The target is a DUF3006 domain-containing protein from Clostridium. Its binding site spans several strands, their neighbouring loops and a helix near the end of the chain.

Target sequence: MKEMFYIVDRIEGNNAILEDKEGNIINVEITNIRGNLKEGSVLYKKDSLYFIDEEATRIRSEEINNLLKGLWED

Starting nanobody: QVQLVETGGGLVQPGGSLRLSCTASGFEVEYALLNWVRQAPGKGLEWLSRINDGDGETKYADSVKGRFTISRDNAKNTLYLQMNSLQPDDTAVYFCARVNFRRSISEEGLFSWGQGTQVTVSS

Co-folded model of the target and the binder:
Amino acid sequence: MKEMFYIVDRIEGNNAILEDKEGNIINVEITNIRGNLKEGSVLYKKDSLYFIDEEATRIRSEEINNLLKGLWED
Amino acid sequence: QVQLVETGGGLVQPGGSLRLSCTASGFEVEYALLNWVRQAPGKGLEWLSRINDGDGETKYADSVKGRFTISRDNAKNTLYLQMNSLQPDDTAVYFCARVNFRRSISEEGLFSWGQGTQVTVSS
Repeated sequence: MKEMFYIVDRIEGNNAILEDKEGNIINVEITNIRGNLKEGSVLYKKDSLYFIDEEATRIRSEEINNLLKGLWED
Repeated sequence: QVQLVETGGGLVQPGGSLRLSCTASGFEVEYALLNWVRQAPGKGLEWLSRINDGDGETKYADSVKGRFTISRDNAKNTLYLQMNSLQPDDTAVYFCARVNFRRSISEEGLFSWGQGTQVTVSS
């Protein structure tokens, strides 16, 4: 499961643009995604649907926030 | 292709107000983590404000808290910065910045930037 996770790069209209483990770009219709979608969401695929891994998303958001603190909150 | 275009800058007298706009294309502002940043002449970048994706929670640097307001219009796909009580020290190029949530987390390429808009506060 975690080896097949995807990162939401951006949303364009009704499509989420994902990056897979290999760096490939994949377009997925938002109607096939379950959960609180946002840029940076971590998804896993089960059958034909994508699900937001809220815990993984939180962990990555915290990593990004720590990096941002190093850039400007000094 | 992600693009950000800042507009609304100009010359204003001390105490005046301006509203900056950042028009986005290639992504939806509703789902993005967006920031306003400025660079005064000869200085480094200074973070001013952030609006969170989804819930729209906002944060401000102490230097602008109470004077600047970040907002967005999802229907127009536009981010705004309302700037009130402007002072000469607010003179800078103002940029909107989108956080790139790349699989590889690093400082390089962390943001997508616009070209900036000049704000000059002078008598």

Numbering runs sequentially along each chain, not by an antibody scheme. All structures and outcomes here are computed predictions, not measurements. Each round makes substitutions in the current lead, the best nanobody so far.

What does R98Y do in CDR3? It is predicted to be harmful, so the starting design stays. The arginine forms salt bridges with target D9 and E39 and a hydrogen bond to the D9 backbone. The tyrosine cannot be placed reliably, but losing a positive charge beside these acids is a likely cost.

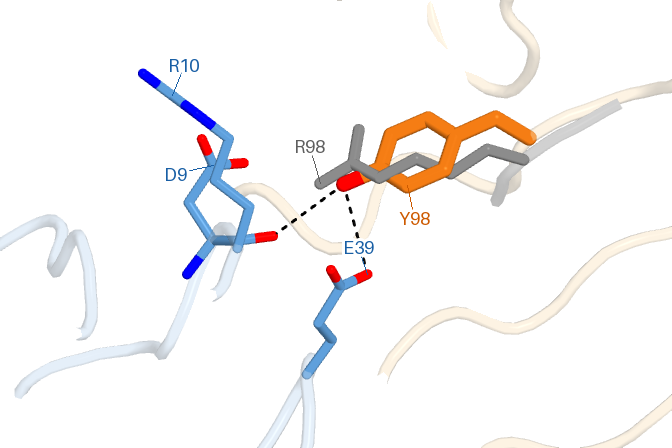
R98Y is shown with the old side chain in gray, the new one in orange and target D9, R10 and E39 in blue. The close-ups each come from a single predicted structure, whose polar contacts are dashed; the discussion ignores those that don't recur across predictions.

How does R103I+S104H fare? It ranks far higher and becomes the current lead. I103 gives up the arginine's hydrogen bonds to target F5, D20 and R60, but still rests against F5 and I7 and keeps a backbone bond to E19. Where serine had no stable partner, H104 lies along target E19, E22 and G23 and hydrogen-bonds to E19 and the K21 backbone. Binder I105 loses its contacts. A compact hydrophobic residue beside a longer polar one may suit this surface, though the round cannot divide the credit.

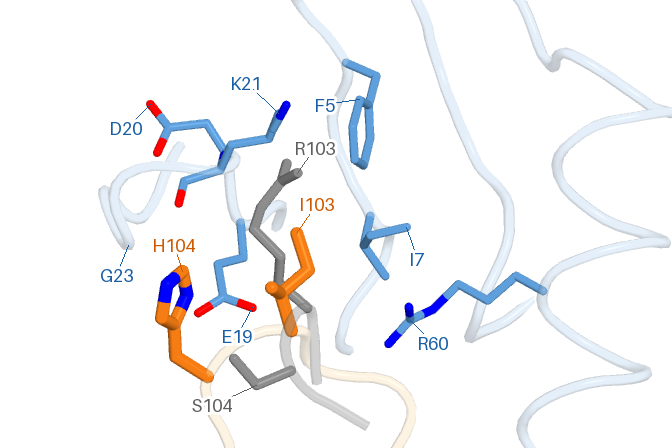
R103I+S104H is shown with target F5, I7, E19, K21 and R60.

Does F111L change the prediction? Computed binding goes up, and the substitution is kept. Leucine meets the same hydrophobic target residues as phenylalanine: L68, L71 and W72. The contacts alone do not explain the gain, though the smaller side chain may settle there more easily.

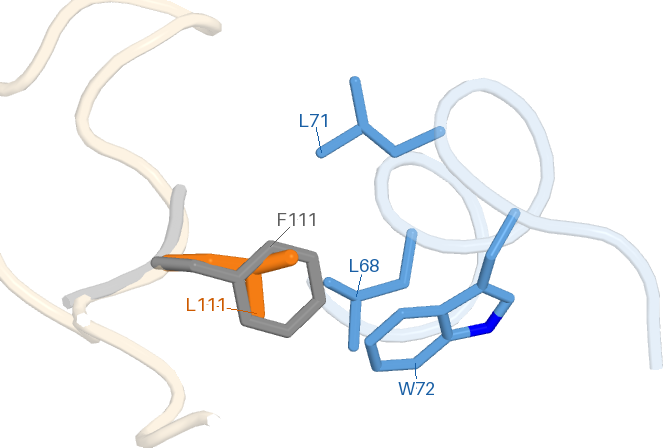
F111L is shown with target L68, L71 and W72.

What follows from V99L in CDR3? The variant is predicted to bind much more weakly. Valine touches target L68, and leucine also reaches I64, while binder H104 stops resting against target E19 and G23. The extra bulk may shift the loop at the expense of its fit elsewhere.

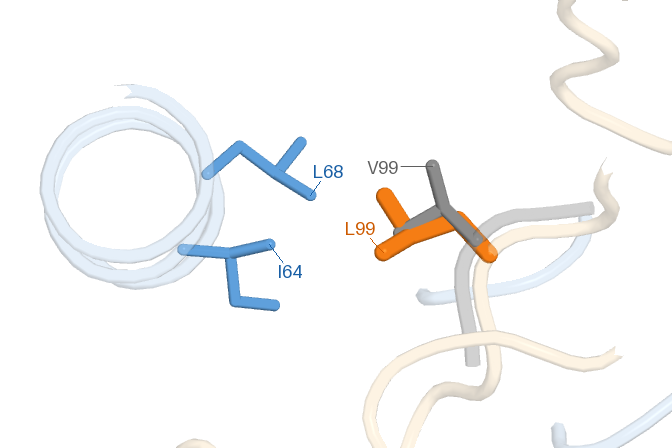
V99L is shown beside target I64 and L68.

Where does Y31T+F101N rank? It falls far below the current lead. In CDR1, threonine keeps target I11 and a hydrogen bond to E39, but loses the tyrosine's reach to L37 and K38 and its backbone pairing with E39. N101 gains a bond to the target D9 backbone but leaves I64. New polar contacts apparently cannot replace the aromatic surfaces, though neither substitution is isolated.

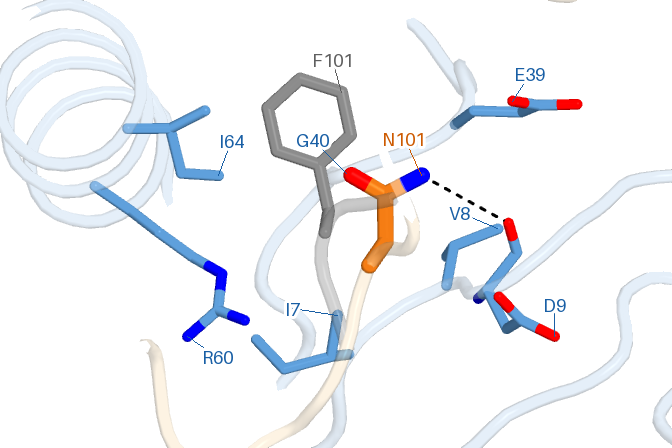
F101N is shown among target D9, E39, G40, R60 and I64.

What about Y31I alone? It underperforms in silico. Isoleucine preserves the backbone pairing with target E39 and contact with I11 and K38, but lies against E39 in place of L37. Binder E28 also loses its bond to target G13. The longer tyrosine probably spans this patch better.

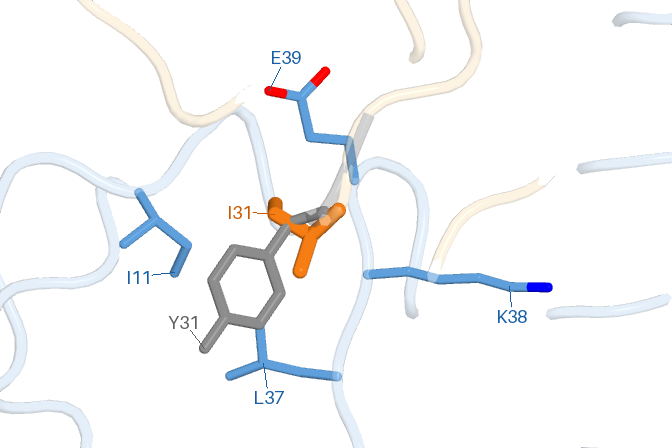
Y31I is shown with target I11, L37, K38 and E39.

How does CDR1 respond to E28I? The substitution is predicted to be harmless, and the current lead stays. The glutamate's hydrogen bond to target G13 disappears, while backbone pairing and close contact with I11 remain. This suggests that the G13 bond is dispensable.

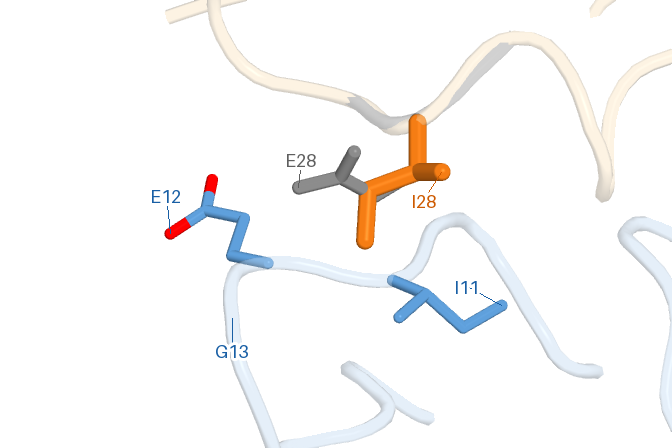
E28I is shown beside target I11, E12 and G13.

What is the effect of F101S? Computed binding drops sharply. Phenylalanine lies against target E39, G40 and I64 and makes a backbone hydrogen bond to R60, whereas serine only grazes the area. Binder L45 and W47 also lose backbone pairing with target E73. The ring probably fills a space between loop and helix that serine leaves empty.

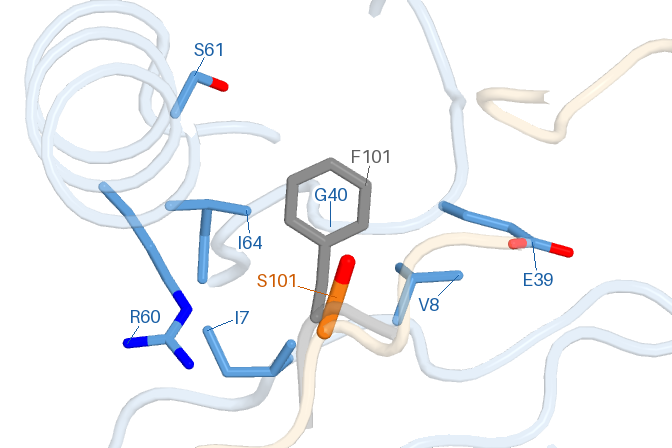
F101S is shown among target I7, V8, E39, G40, R60 and I64.

What happens with G26Y+F27Y? The pair ranks far lower. Y27 leans on target R10 as phenylalanine did, but Y26 loses the glycine's backbone bond to R10 and gains only glancing contact. Adjacent tyrosines may fit poorly here, though either could be responsible.

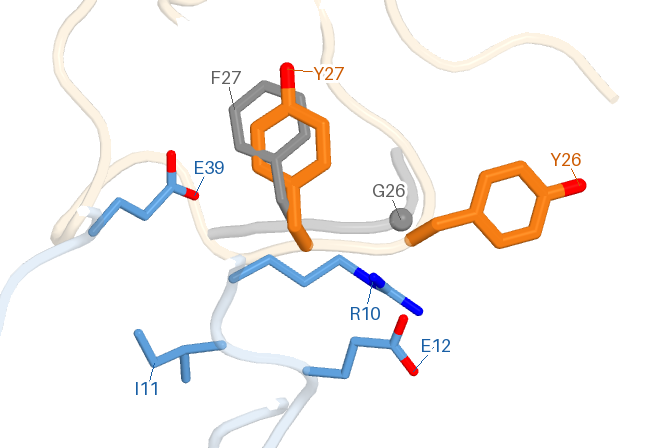
G26Y+F27Y is shown with target R10, I11, E12 and E39.

How does Y31K+L33W compare with the current lead? It is predicted to bind more weakly. Tryptophan reaches target S61, N65 and L68 from a position that had no lasting contact. Lysine, however, loses the tyrosine's contacts with target L37 and K38, and binder F27 comes away from R10. The added helix contact seems not to offset the losses.

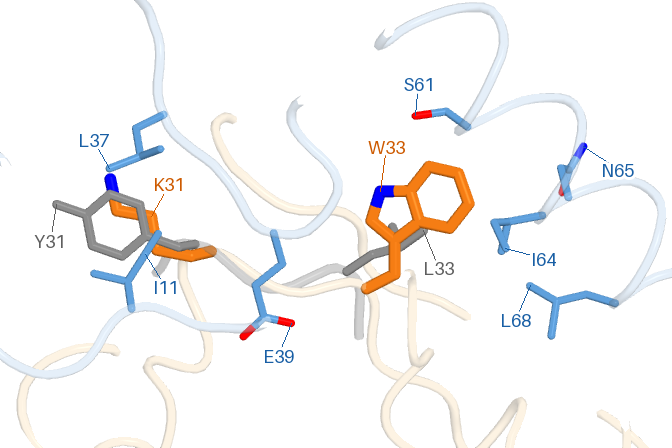
Y31K+L33W is shown with target I11, L37, S61, N65 and L68.

Does G26M+R50S move the ranking? It ranks about the same and is not adopted. Methionine retains the backbone bond to target R10, so glycine appears not to be essential at position 26. In CDR2, R50 only brushes target N65, so serine has little contact to forfeit.

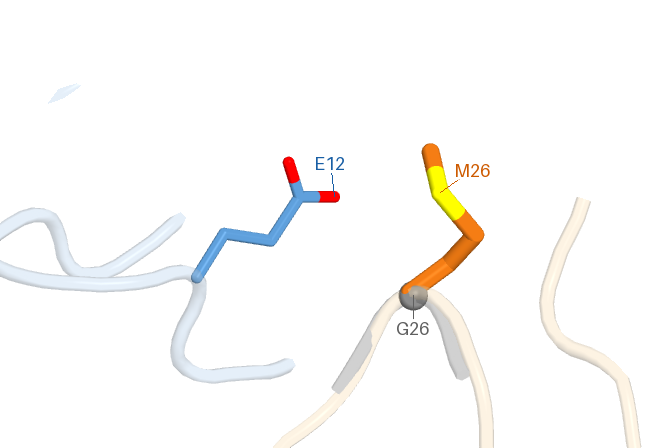
G26M is shown near target E12.

What comes of E28Y+A32H? It is predicted to be very harmful. E28 pairs with the backbone of target I11, and A32 just reaches target E39, but neither replacement has a dependable modelled position. Crowding is possible, although the contacts cannot establish a cause.

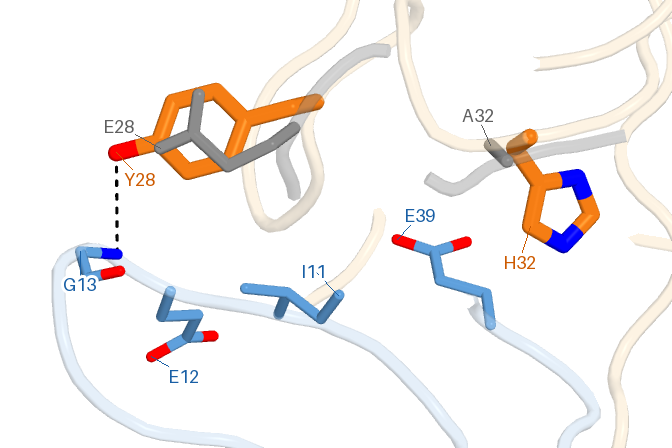
E28Y+A32H is shown with target I11, E12, G13 and E39.

How does E28T+D53N perform? It outperforms the current lead in silico, and both substitutions carry forward. Threonine keeps the pairing with target I11 and trades the G13 bond for another to the I11 backbone. In CDR2, asparagine stays against target K38 and adds a hydrogen bond to the E39 backbone. Either bond could help, as could shedding negative charge near an acidic surface.

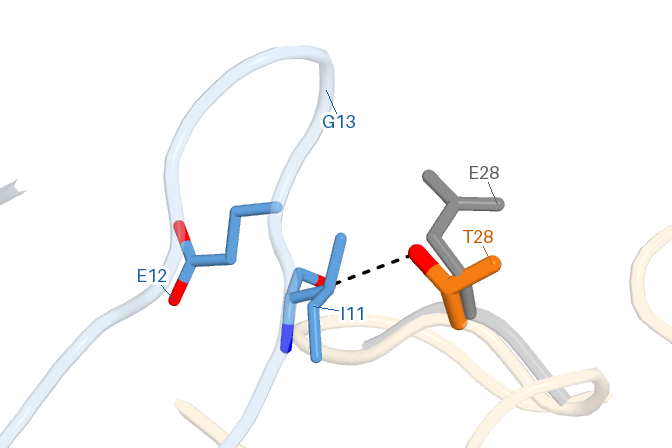
E28T is shown beside target I11, E12 and G13.

What does G26N+F27N do? Computed binding goes down. Both positions keep their contacts with target R10, and N27 adds a hydrogen bond to target E39, so the loss has no obvious explanation. A small amide may cover the arginine less well than an aromatic ring.

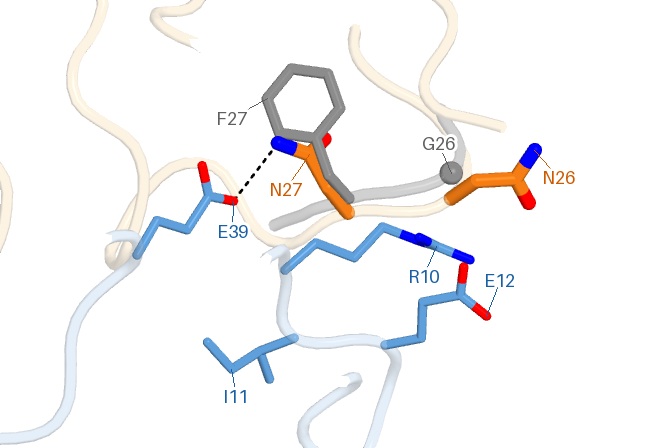
G26N+F27N is shown with target R10, I11, E12 and E39.

Where does F101Y+E107P land? It ranks about level with the current lead, which is retained. Tyrosine reproduces the phenylalanine's contacts with target E39, G40, R60 and I64, suggesting that either ring serves. E107 only skims target L67 and L71, so little is lost when proline makes no lasting contact.

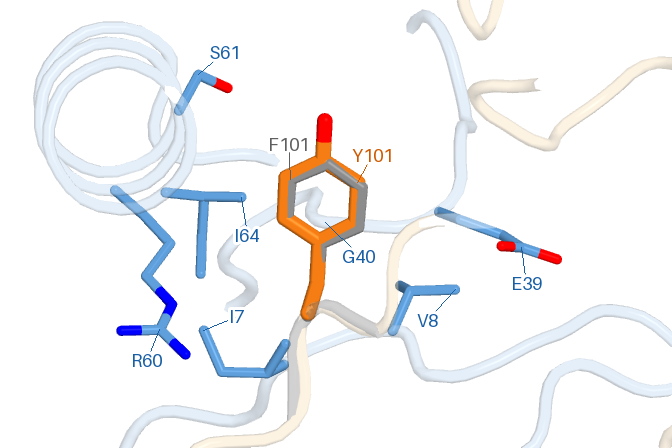
F101Y is shown among target E39, G40, R60 and I64.

What is predicted for V99W+F101L? Computed binding falls steeply. Both residues keep their predecessors' partners, but binder N35, L110 and L111 lose contact with target W72, I64 and L68, respectively. As with V99L, bulk at position 99 may displace its neighbours, although removing the ring at 101 could also contribute.

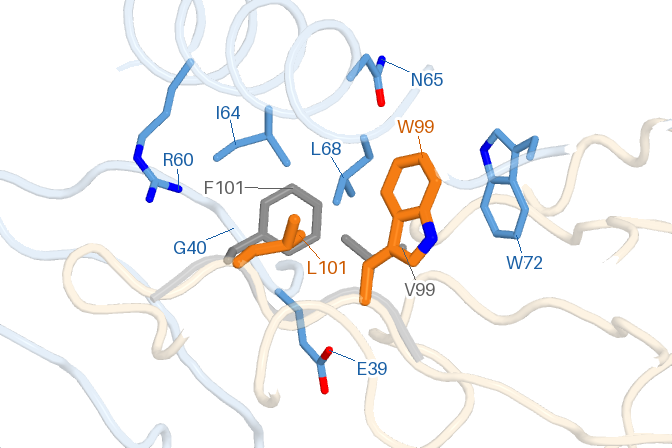
V99W+F101L is shown with target E39, G40, I64, L68 and W72.

How does F27M+N53T turn out? It ranks lower. Methionine makes only faint contact with target R10, where phenylalanine rested, and threonine keeps target K38 but loses the bond to the E39 backbone. Either loss could account for the result.

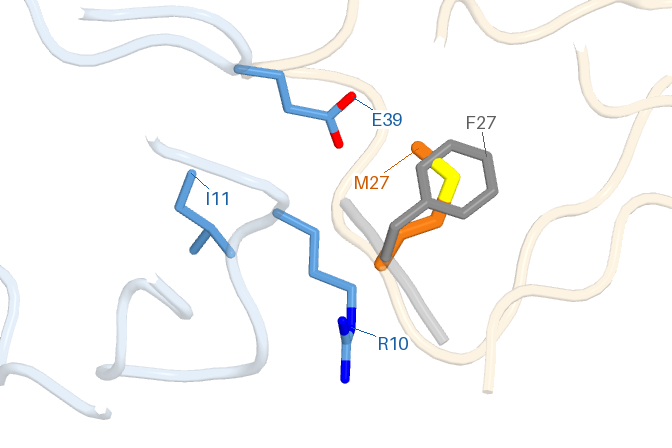
F27M is shown beside target R10, I11 and E39.

What does H104K change? Computed binding holds about steady, and histidine stays. Lysine keeps none of the histidine's stable contacts with target E19 and K21 to G23, but binder I103 picks up contacts with target E19, D20 and R60. The loop may compensate, so the earlier gain from R103I+S104H need not depend on histidine itself.

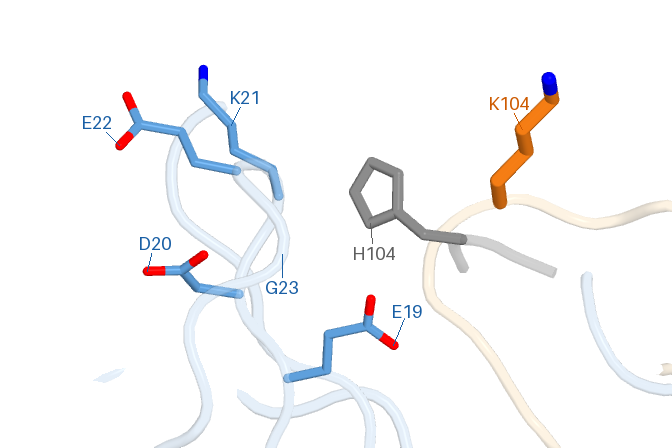
H104K is shown along target E19 to G23.

What results from F27D+N35S? The pair underperforms badly in silico. Aspartate bonds to the target I11 backbone, but gives up the ring's contact with R10 and brings a negative charge close to E39. Serine loses the asparagine's contact with target W72, and binder G26 loses its bond to R10. Repulsion and lost contact probably both contribute.

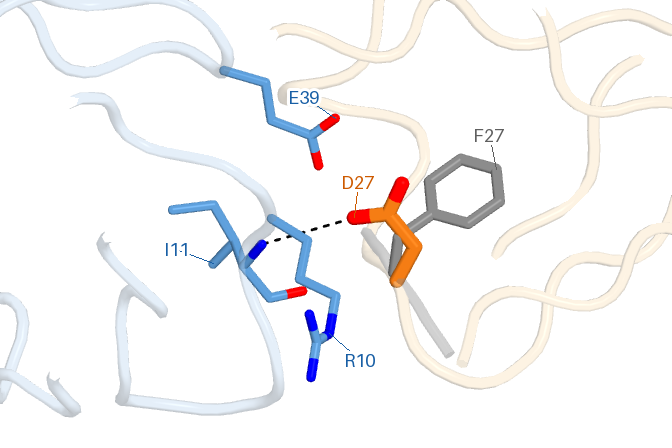
F27D is shown beside target R10, I11 and E39.

The best design overall carries E28T+D53N+R103I+S104H+F111L. It ranks far higher than the start, and its interface is predicted with confidence.

Final sequence: QVQLVETGGGLVQPGGSLRLSCTASGFTVEYALLNWVRQAPGKGLEWLSRINNGDGETKYADSVKGRFTISRDNAKNTLYLQMNSLQPDDTAVYFCARVNFRIHISEEGLLSWGQGTQVTVSS

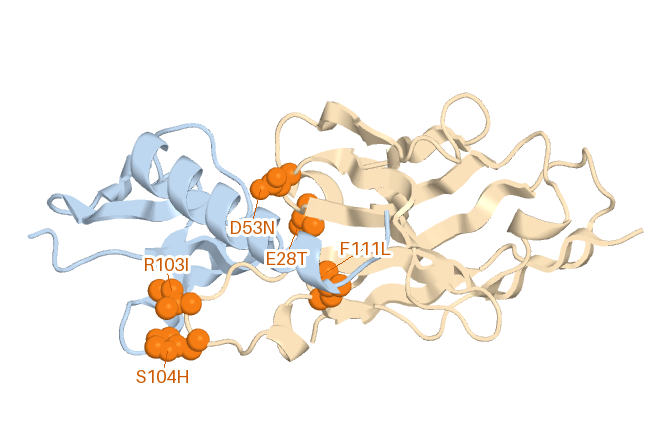
The whole final complex is shown with the target in pale blue, the binder in pale orange and the side chains that differ from the start as orange spheres.

The predictions favor a binder whose CDR3 sets a positive R98 against target D9 and E39, and an aromatic ring at 101 between the target's G40 loop and I64. Along the target's helix and W72, they favor compact hydrophobic residues, with valine at 99 and leucine at 111, supported by L110 and the framework. Isoleucine at 103 with histidine at 104 suits the surface around target I7 and E19, though lysine at 104 ranks similarly.

In the other loops, the preferred binder residues are phenylalanine at 27 against target R10, tyrosine at 31 across target I11, L37 and K38, and the neutral pair T28 and N53, which hydrogen-bond to the target backbone. The predictions argue against extra bulk at 99, a small polar residue at 101 and loss of the charge at 98. Less certainly, because the evidence comes from paired substitutions, they also disfavor an acid at 27 and added bulky rings in CDR1.